User: The target is a DUF695 domain-containing protein from Carnobacterium.

Target sequence: MVLDNWKVYMAKIDGFSTLVRINMTAKEQGWANEFPLCVVLTLQVLAKEENGFPTEAELARLETIEQAILPVIDKHGKLAVSLLSQEGTQDLIMFTDKPTELSSAVDKKLISLDIPEAEFQLGSPDGDDQWAWYDFVYPKD

Starting minibinder: RPRPPPVTREAAIRYARHELRIAARDSGLPGTSDAKIERLAEGFADNFLAALTDEEDLLVYYKLDLR

This is the structural model for those sequences.
Amino acid sequence: MVLDNWKVYMAKIDGFSTLVRINMTAKEQGWANEFPLCVVLTLQVLAKEENGFPTEAELARLETIEQAILPVIDKHGKLAVSLLSQEGTQDLIMFTDKPTELSSAVDKKLISLDIPEAEFQLGSPDGDDQWAWYDFVYPKD
Amino acid sequence: RPRPPPVTREAAIRYARHELRIAARDSGLPGTSDAKIERLAEGFADNFLAALTDEEDLLVYYKLDLR
């Protein structure tokens, strides 16, 4: 049985320092076949330190949101990557076989939490292989 | 666009600690001690600061080994 194995690292993505959190075993667990389509949830960082990263309180708020939506995500797909950018966003990269159902369920939860800053980008069923996004951020040893 | 100020070592430790705690919990290791998380966060911060001098997009990583 292959277990989740989350790693943390720093990368520069599009010129911004980014905290990457990634489940290293997602493809080994077969998620690319089971959940072929990508949904990206973007949360805006509402309170920033001078360096552009979240304040300590804002980190806690973002974690609370993530923990609240994770059970909803798990009903419709899987979270595989978190990108916390010095640009002032957190991207939660999810994979699913039904992107509209996943995004609608998560959005409903976010509305109940009064989170107005959330945005979704949905992969098209007719689109190219969307796990290329996961491969791009996957660290190389 | 304006560049944000550099991340201090103290701040890098805070951000790494935050992310490492989430990673440990989500990997099924919720009992990882605060002392271990702090040591890992300090190591990540030191490596992060050492790697920041390049203008190119770099995939710089610091593996968390909690097992």

None of these binders has been made or tested; all structures and binding outcomes are predictions.

Is the variant with binder mutations p.Tyr15Phe and p.Ile22Val worth pursuing for binding?

Model: No, it is predicted to bind far worse than the starting design, which stays as the template, the best design so far. In the binder's first helix, Tyr15 lies against target Leu19, Phe53 and Leu59 and hydrogen-bonds to Glu49 and Asn51, while Ile22 rests on target Arg21 and Glu63. Phenylalanine lacks the hydroxyl and valine is shorter. Either loss could matter, but the variant cannot be placed reliably on the target.

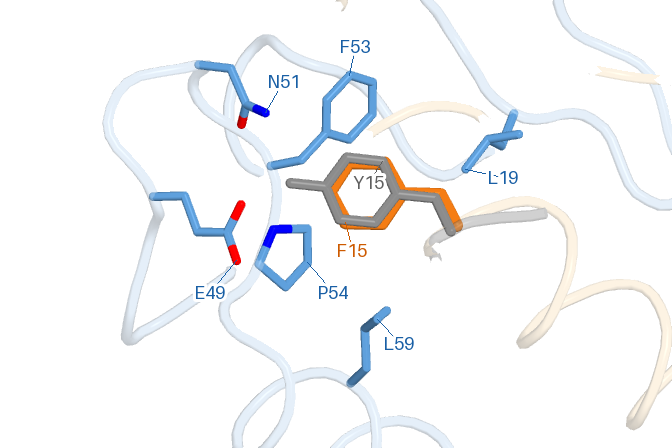
Binder p.Tyr15Phe, with the old side chain in gray, the new in orange, and target residues including Glu49, Asn51 and Phe53 in blue. These views use one predicted model apiece and draw its polar contacts as dashes; some don't hold up in repeat predictions, and the text doesn't count them.

User: Assume p.Glu19Ile and p.Phe44Met are introduced. Is binding predicted to drop?

Model: Yes, it is predicted to drop steeply. Binder Glu19 touches target Val8 and Leu19 and forms a salt bridge with Arg21, which isoleucine cannot do. Binder Phe44, in the second helix, only grazes target Val8. The lost charge is a plausible cause, though no dependable bound structure emerges.

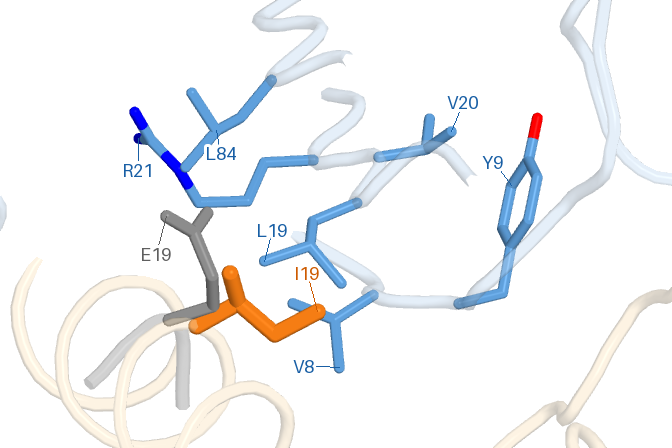
Binder p.Glu19Ile beside target Val8, Leu19 and Arg21.

User: Do p.Val7Ala and p.Glu55Phe reduce the binder's affinity?

Model: Yes, they greatly reduce predicted affinity. Both sit in binder loops: Val7 nestles against target Asn51 and Phe53, and Glu55 just reaches target Lys12. Alanine offers less nonpolar surface, and phenylalanine removes a negative charge near that lysine. How the variant would sit is unclear.

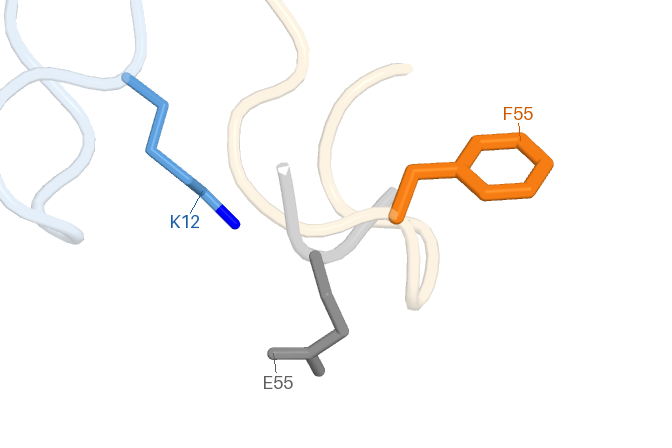
Binder p.Glu55Phe next to target Lys12.

User: What is the expected binding outcome of p.Arg1Tyr with p.Ser27Leu?

Model: Probably much weaker binding. Binder Arg1 has no lasting contact, but Ser27, in the first helix, hydrogen-bonds to the backbone of target Trp6. Leucine's side chain cannot make that bond and may crowd the spot, although there is no trustworthy complex to check this against.

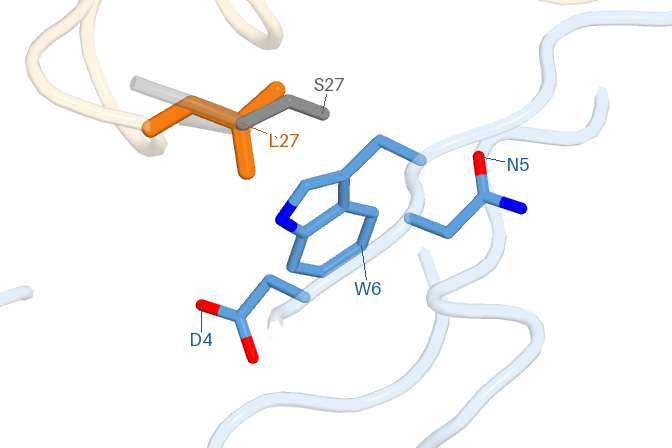
Binder p.Ser27Leu with target Asp4, Asn5 and Trp6.

User: Is p.Glu19Ile worth pursuing when paired with p.Tyr62Trp?

Model: No, predicted binding is far worse, with no convincing placement on the target. Binder loop residue Tyr62 only brushes target Val8 and Tyr9 in the template. Two poor variants now share p.Glu19Ile, which suggests that the salt bridge to target Arg21 matters, though neither isolates it.

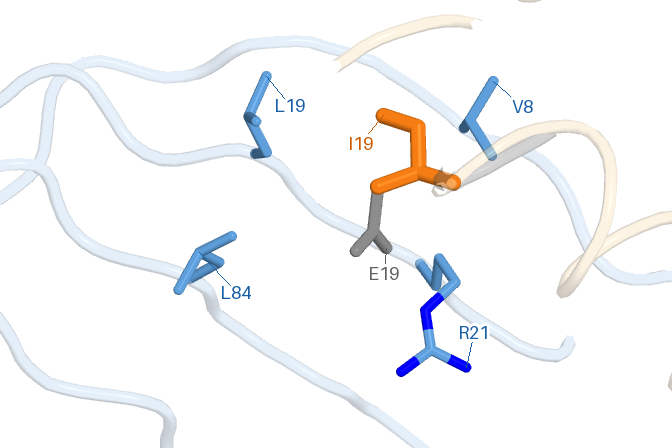
Binder p.Glu19Ile among target Val8, Leu19, Arg21 and Leu84.

User: Assume p.Arg25Ser and p.Leu59Tyr are introduced. Is binding predicted to drop?

Model: Yes, a large drop is predicted, so the starting design is still the template. Binder Arg25, in the first helix, pairs with target Glu63 and leans on Gln67; serine has neither its charge nor its reach. Binder Leu59, in a loop, meets target Tyr9 and Ala11, where tyrosine may fit poorly. The variant's own contacts are uncertain.

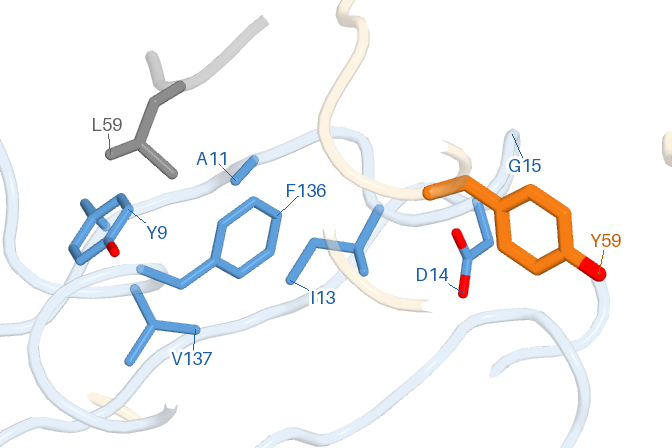
Binder p.Leu59Tyr, overlaid on the template's pose, near target Tyr9, Ala11 and Val137.

User: Do p.Phe48Tyr and p.Tyr61Pro reduce affinity?

Model: No, they raise predicted affinity, and this variant becomes the template. In the second helix, binder Tyr48 keeps the contact with target Met10 and adds a hydrogen bond to Ser17, a plausible benefit of its hydroxyl. In the loop, binder Tyr61 lies on target Pro139 and Lys140 and bonds to the latter's backbone, whereas proline only skims that region. Elsewhere, binder Pro5 and Arg67 gain hydrogen bonds to target Gln86 and Asp4, respectively. Neither mutation can be credited alone.

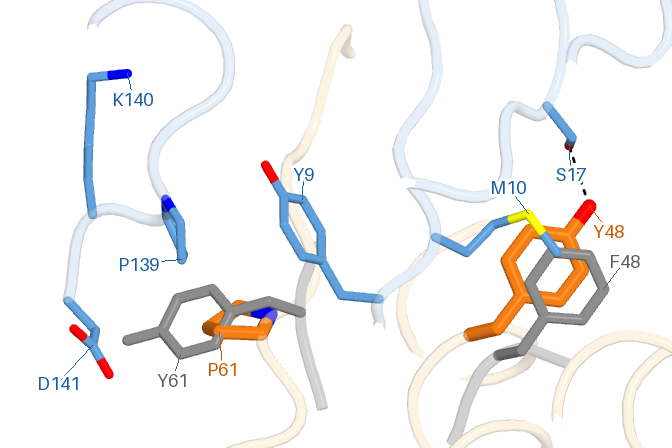
Binder p.Tyr61Pro and p.Phe48Tyr with target Met10, Ser17, Pro139 and Lys140.

User: What is the expected outcome of p.Pro5Ile with p.Ile22Leu?

Model: Probably diminished binding. Binder residue 5 still meets target Glu50, Asn51 and Gln86, and residue 22 still meets target Arg21 and Glu63. Binder Tyr15 loses target Leu59, while binder Asp26 gains a salt bridge to target Arg21. These shifts do not clearly explain the decline.

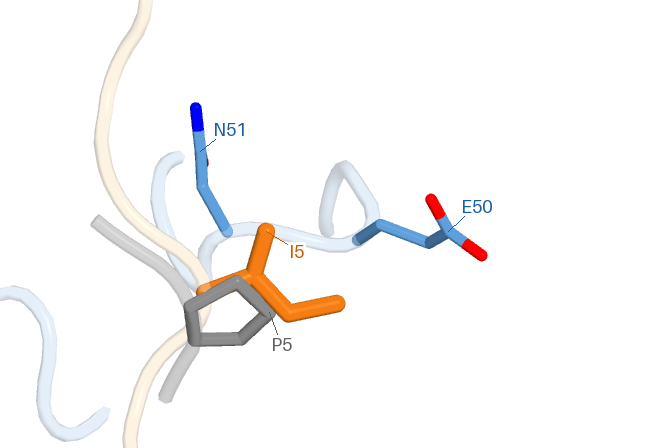
Binder p.Pro5Ile beside target Glu50 and Asn51.

User: Is the variant with p.Ala23Ser and p.Arg67Met worth pursuing?

Model: No, it is predicted to bind worse. Binder Ala23, in the first helix, fits against target Trp6 and Arg21, and the more polar serine keeps only Trp6. At the binder's end, Arg67 touches target Leu3 and bonds to the Asp4 backbone, while methionine finds no stable partner. Either loss could contribute.

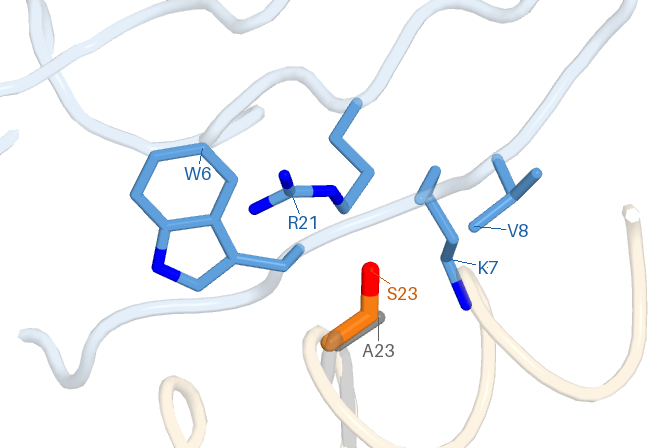
Binder p.Ala23Ser near target Trp6 and Arg21.

User: Assume p.Asp57Asn and p.Leu64Glu are introduced. Is binding predicted to drop?

Model: No, it is predicted to rise sharply, and both loop mutations enter the template. Binder Asp57 rests on target Lys12, whereas asparagine hydrogen-bonds to the backbone of target Asp14. A neutral amide may suit that acidic neighbor better than another negative charge. Binder Tyr48 and Thr53 also gain hydrogen bonds to target Ala11 and Lys12, though binder Arg14 loses its salt bridge to target Glu49. Binder residue 64 hardly reaches target Lys7 in either form, but its contribution cannot be excluded.

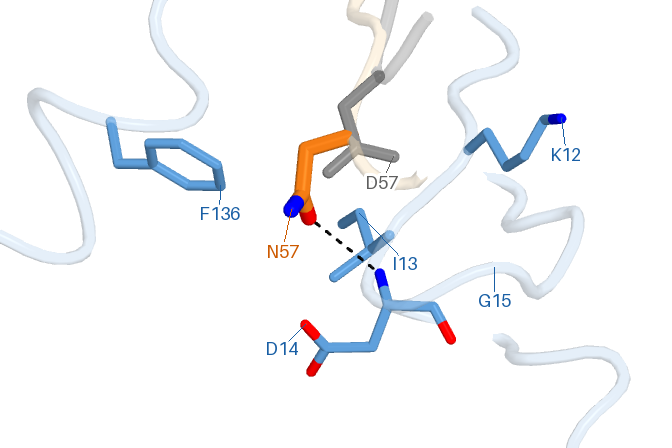
Binder p.Asp57Asn with target Lys12, Asp14 and Gly15.

User: Do p.Leu58Met and p.Leu66Ala reduce affinity?

Model: Yes, predicted affinity falls a long way. Binder Met58 keeps leucine's backbone hydrogen bond with target Lys12 and adds packing there, while Ala66 gives up a faint contact with target Trp6. Elsewhere, binder Arg25, Glu56 and Pro61 lose interactions with target Gln67, Gly15 and Pro139, respectively, so these loop changes may unsettle the wider interface.

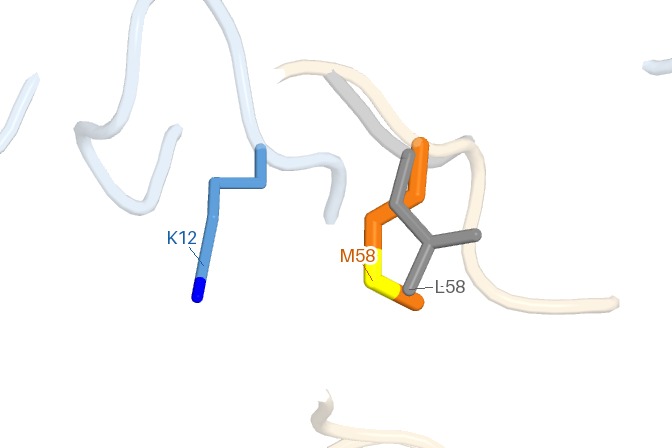
Binder p.Leu58Met alongside target Lys12.

User: What is the expected outcome of p.Ala11Arg with p.Leu59His?

Model: Probably weaker binding. In the first helix, binder Ala11 scarcely meets target Asn51, whereas arginine forms salt bridges with target Glu49 and Glu50. However, binder His59 trades leucine's contact with target Val137 for target Ala11, and binder Tyr48 and Thr53 lose their bonds to target Ala11 and Lys12. The added charge pairs apparently do not offset those losses.

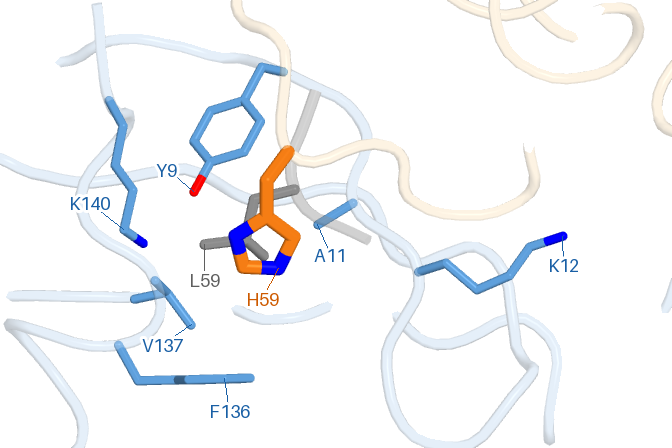
Binder p.Leu59His among target Ala11, Phe136 and Val137.

User: Is the variant with p.Glu19Val and p.Asp65Trp worth pursuing?

Model: No, it is predicted to bind far worse. Binder Val19 touches target Val8, Leu19 and Arg21 but lacks glutamate's salt bridge. In the binder's tail, Trp65 lies against target Asn5, Lys7 and Met24, giving up aspartate's salt bridge to Lys7. As with isoleucine, a nonpolar residue at binder position 19 seems a poor partner for target Arg21, even though salt bridges appear elsewhere.

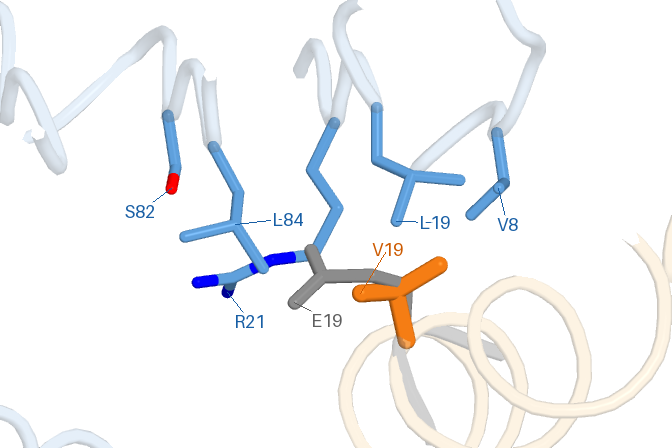
Binder p.Glu19Val facing target Val8, Leu19 and Arg21.

User: Assume p.Ala12Phe and p.Phe44Ile are introduced. Is binding predicted to drop?

Model: No, it is predicted to rise, making this the template. In the first helix, binder Ala12 reaches only target Met10, while phenylalanine also covers Ser17 and Phe53. Binder Ile44 retains target Val8, Tyr9 and Met10 but loses Leu19. Enlarging one side chain while shrinking the other may fill this largely nonpolar patch better, though their effects cannot be separated.

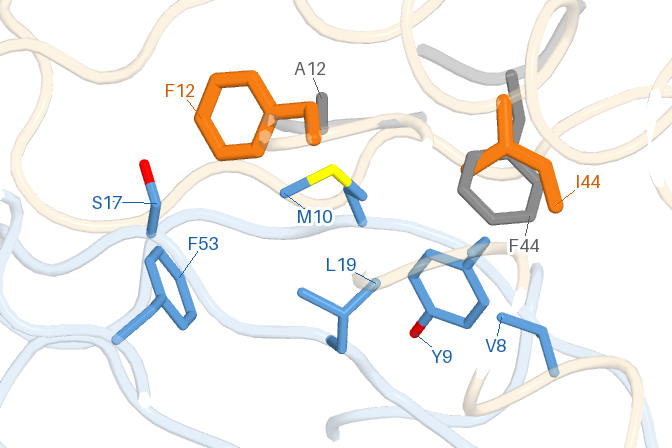
Binder p.Phe44Ile and p.Ala12Phe with target Val8, Met10, Ser17 and Phe53.

User: Do p.Glu55Ala and p.Asp65Ser reduce affinity?

Model: No, predicted affinity stays about level, and the template is kept. Binder residue 55 bonds to target Lys12 through its backbone, which alanine preserves. Binder Ser65 replaces the salt bridge to target Lys7 with a hydrogen bond. That bridge seems dispensable, so the decline in the p.Asp65Trp round more likely reflects p.Glu19Val or tryptophan's bulk.

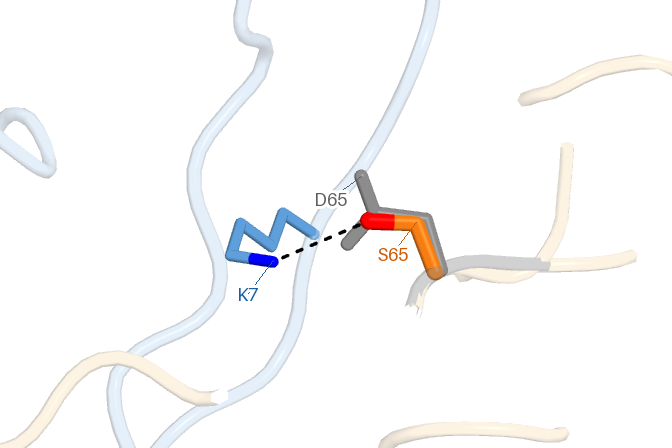
Binder p.Asp65Ser next to target Lys7.

User: What is the expected outcome of p.His18Asp with p.Asp54Gly?

Model: Probably greatly diminished binding. Binder His18, in the first helix, sits against target Leu59 and Glu63, where aspartate would risk charge repulsion. Binder Asp54 has only a glancing contact with target Lys12, but glycine could loosen its loop. Both ideas are tentative, since the variant has no reliable bound arrangement.

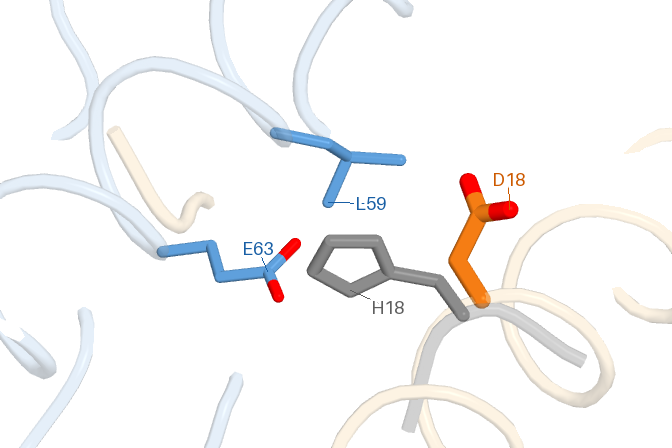
Binder p.His18Asp, overlaid on the template's pose, with target Leu59 and Glu63.

User: Which design comes out best overall?

Model: The template carrying p.Ala12Phe, p.Phe44Ile, p.Phe48Tyr, p.Asp57Asn, p.Tyr61Pro and p.Leu64Glu. It is predicted to bind far better than the start, and its interface is modelled with confidence.

Its sequence: RPRPPPVTREAFIRYARHELRIAARDSGLPGTSDAKIERLAEGIADNYLAALTDEENLLVPYKEDLR

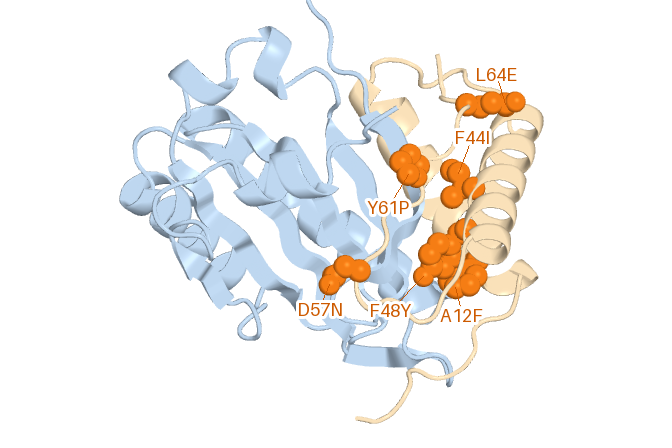
The whole complex, with the target in pale blue, the binder in pale orange, and side chains that differ from the start as orange spheres.

User: What does this target want from a binder?

Model: The predictions favor nonpolar cover over target Val8, Met10, Leu19 and Phe53, supplied by binder Val7, Phe12, Tyr15, Ile44 and Tyr48, with the two tyrosines also bonding to target Asn51 and Ser17. Along the first helix, they favor matched charges, binder Glu19 against target Arg21 and binder Arg25 against target Glu63, and small side chains at binder positions 23 and 27 beside target Trp6. In the long loop, they favor neutral Asn57 near target Asp14, while binder Leu58 and Val60 pair with the backbone of target Lys12 and Met10.

Because the mutations come in pairs, single-position lessons are inferences. Still, the predictions argue against nonpolar replacements for binder Glu19, acidic residues at binder positions 18 and 57, bulk at 27, and polar rings at 59, where leucine suits target Phe136 and Val137.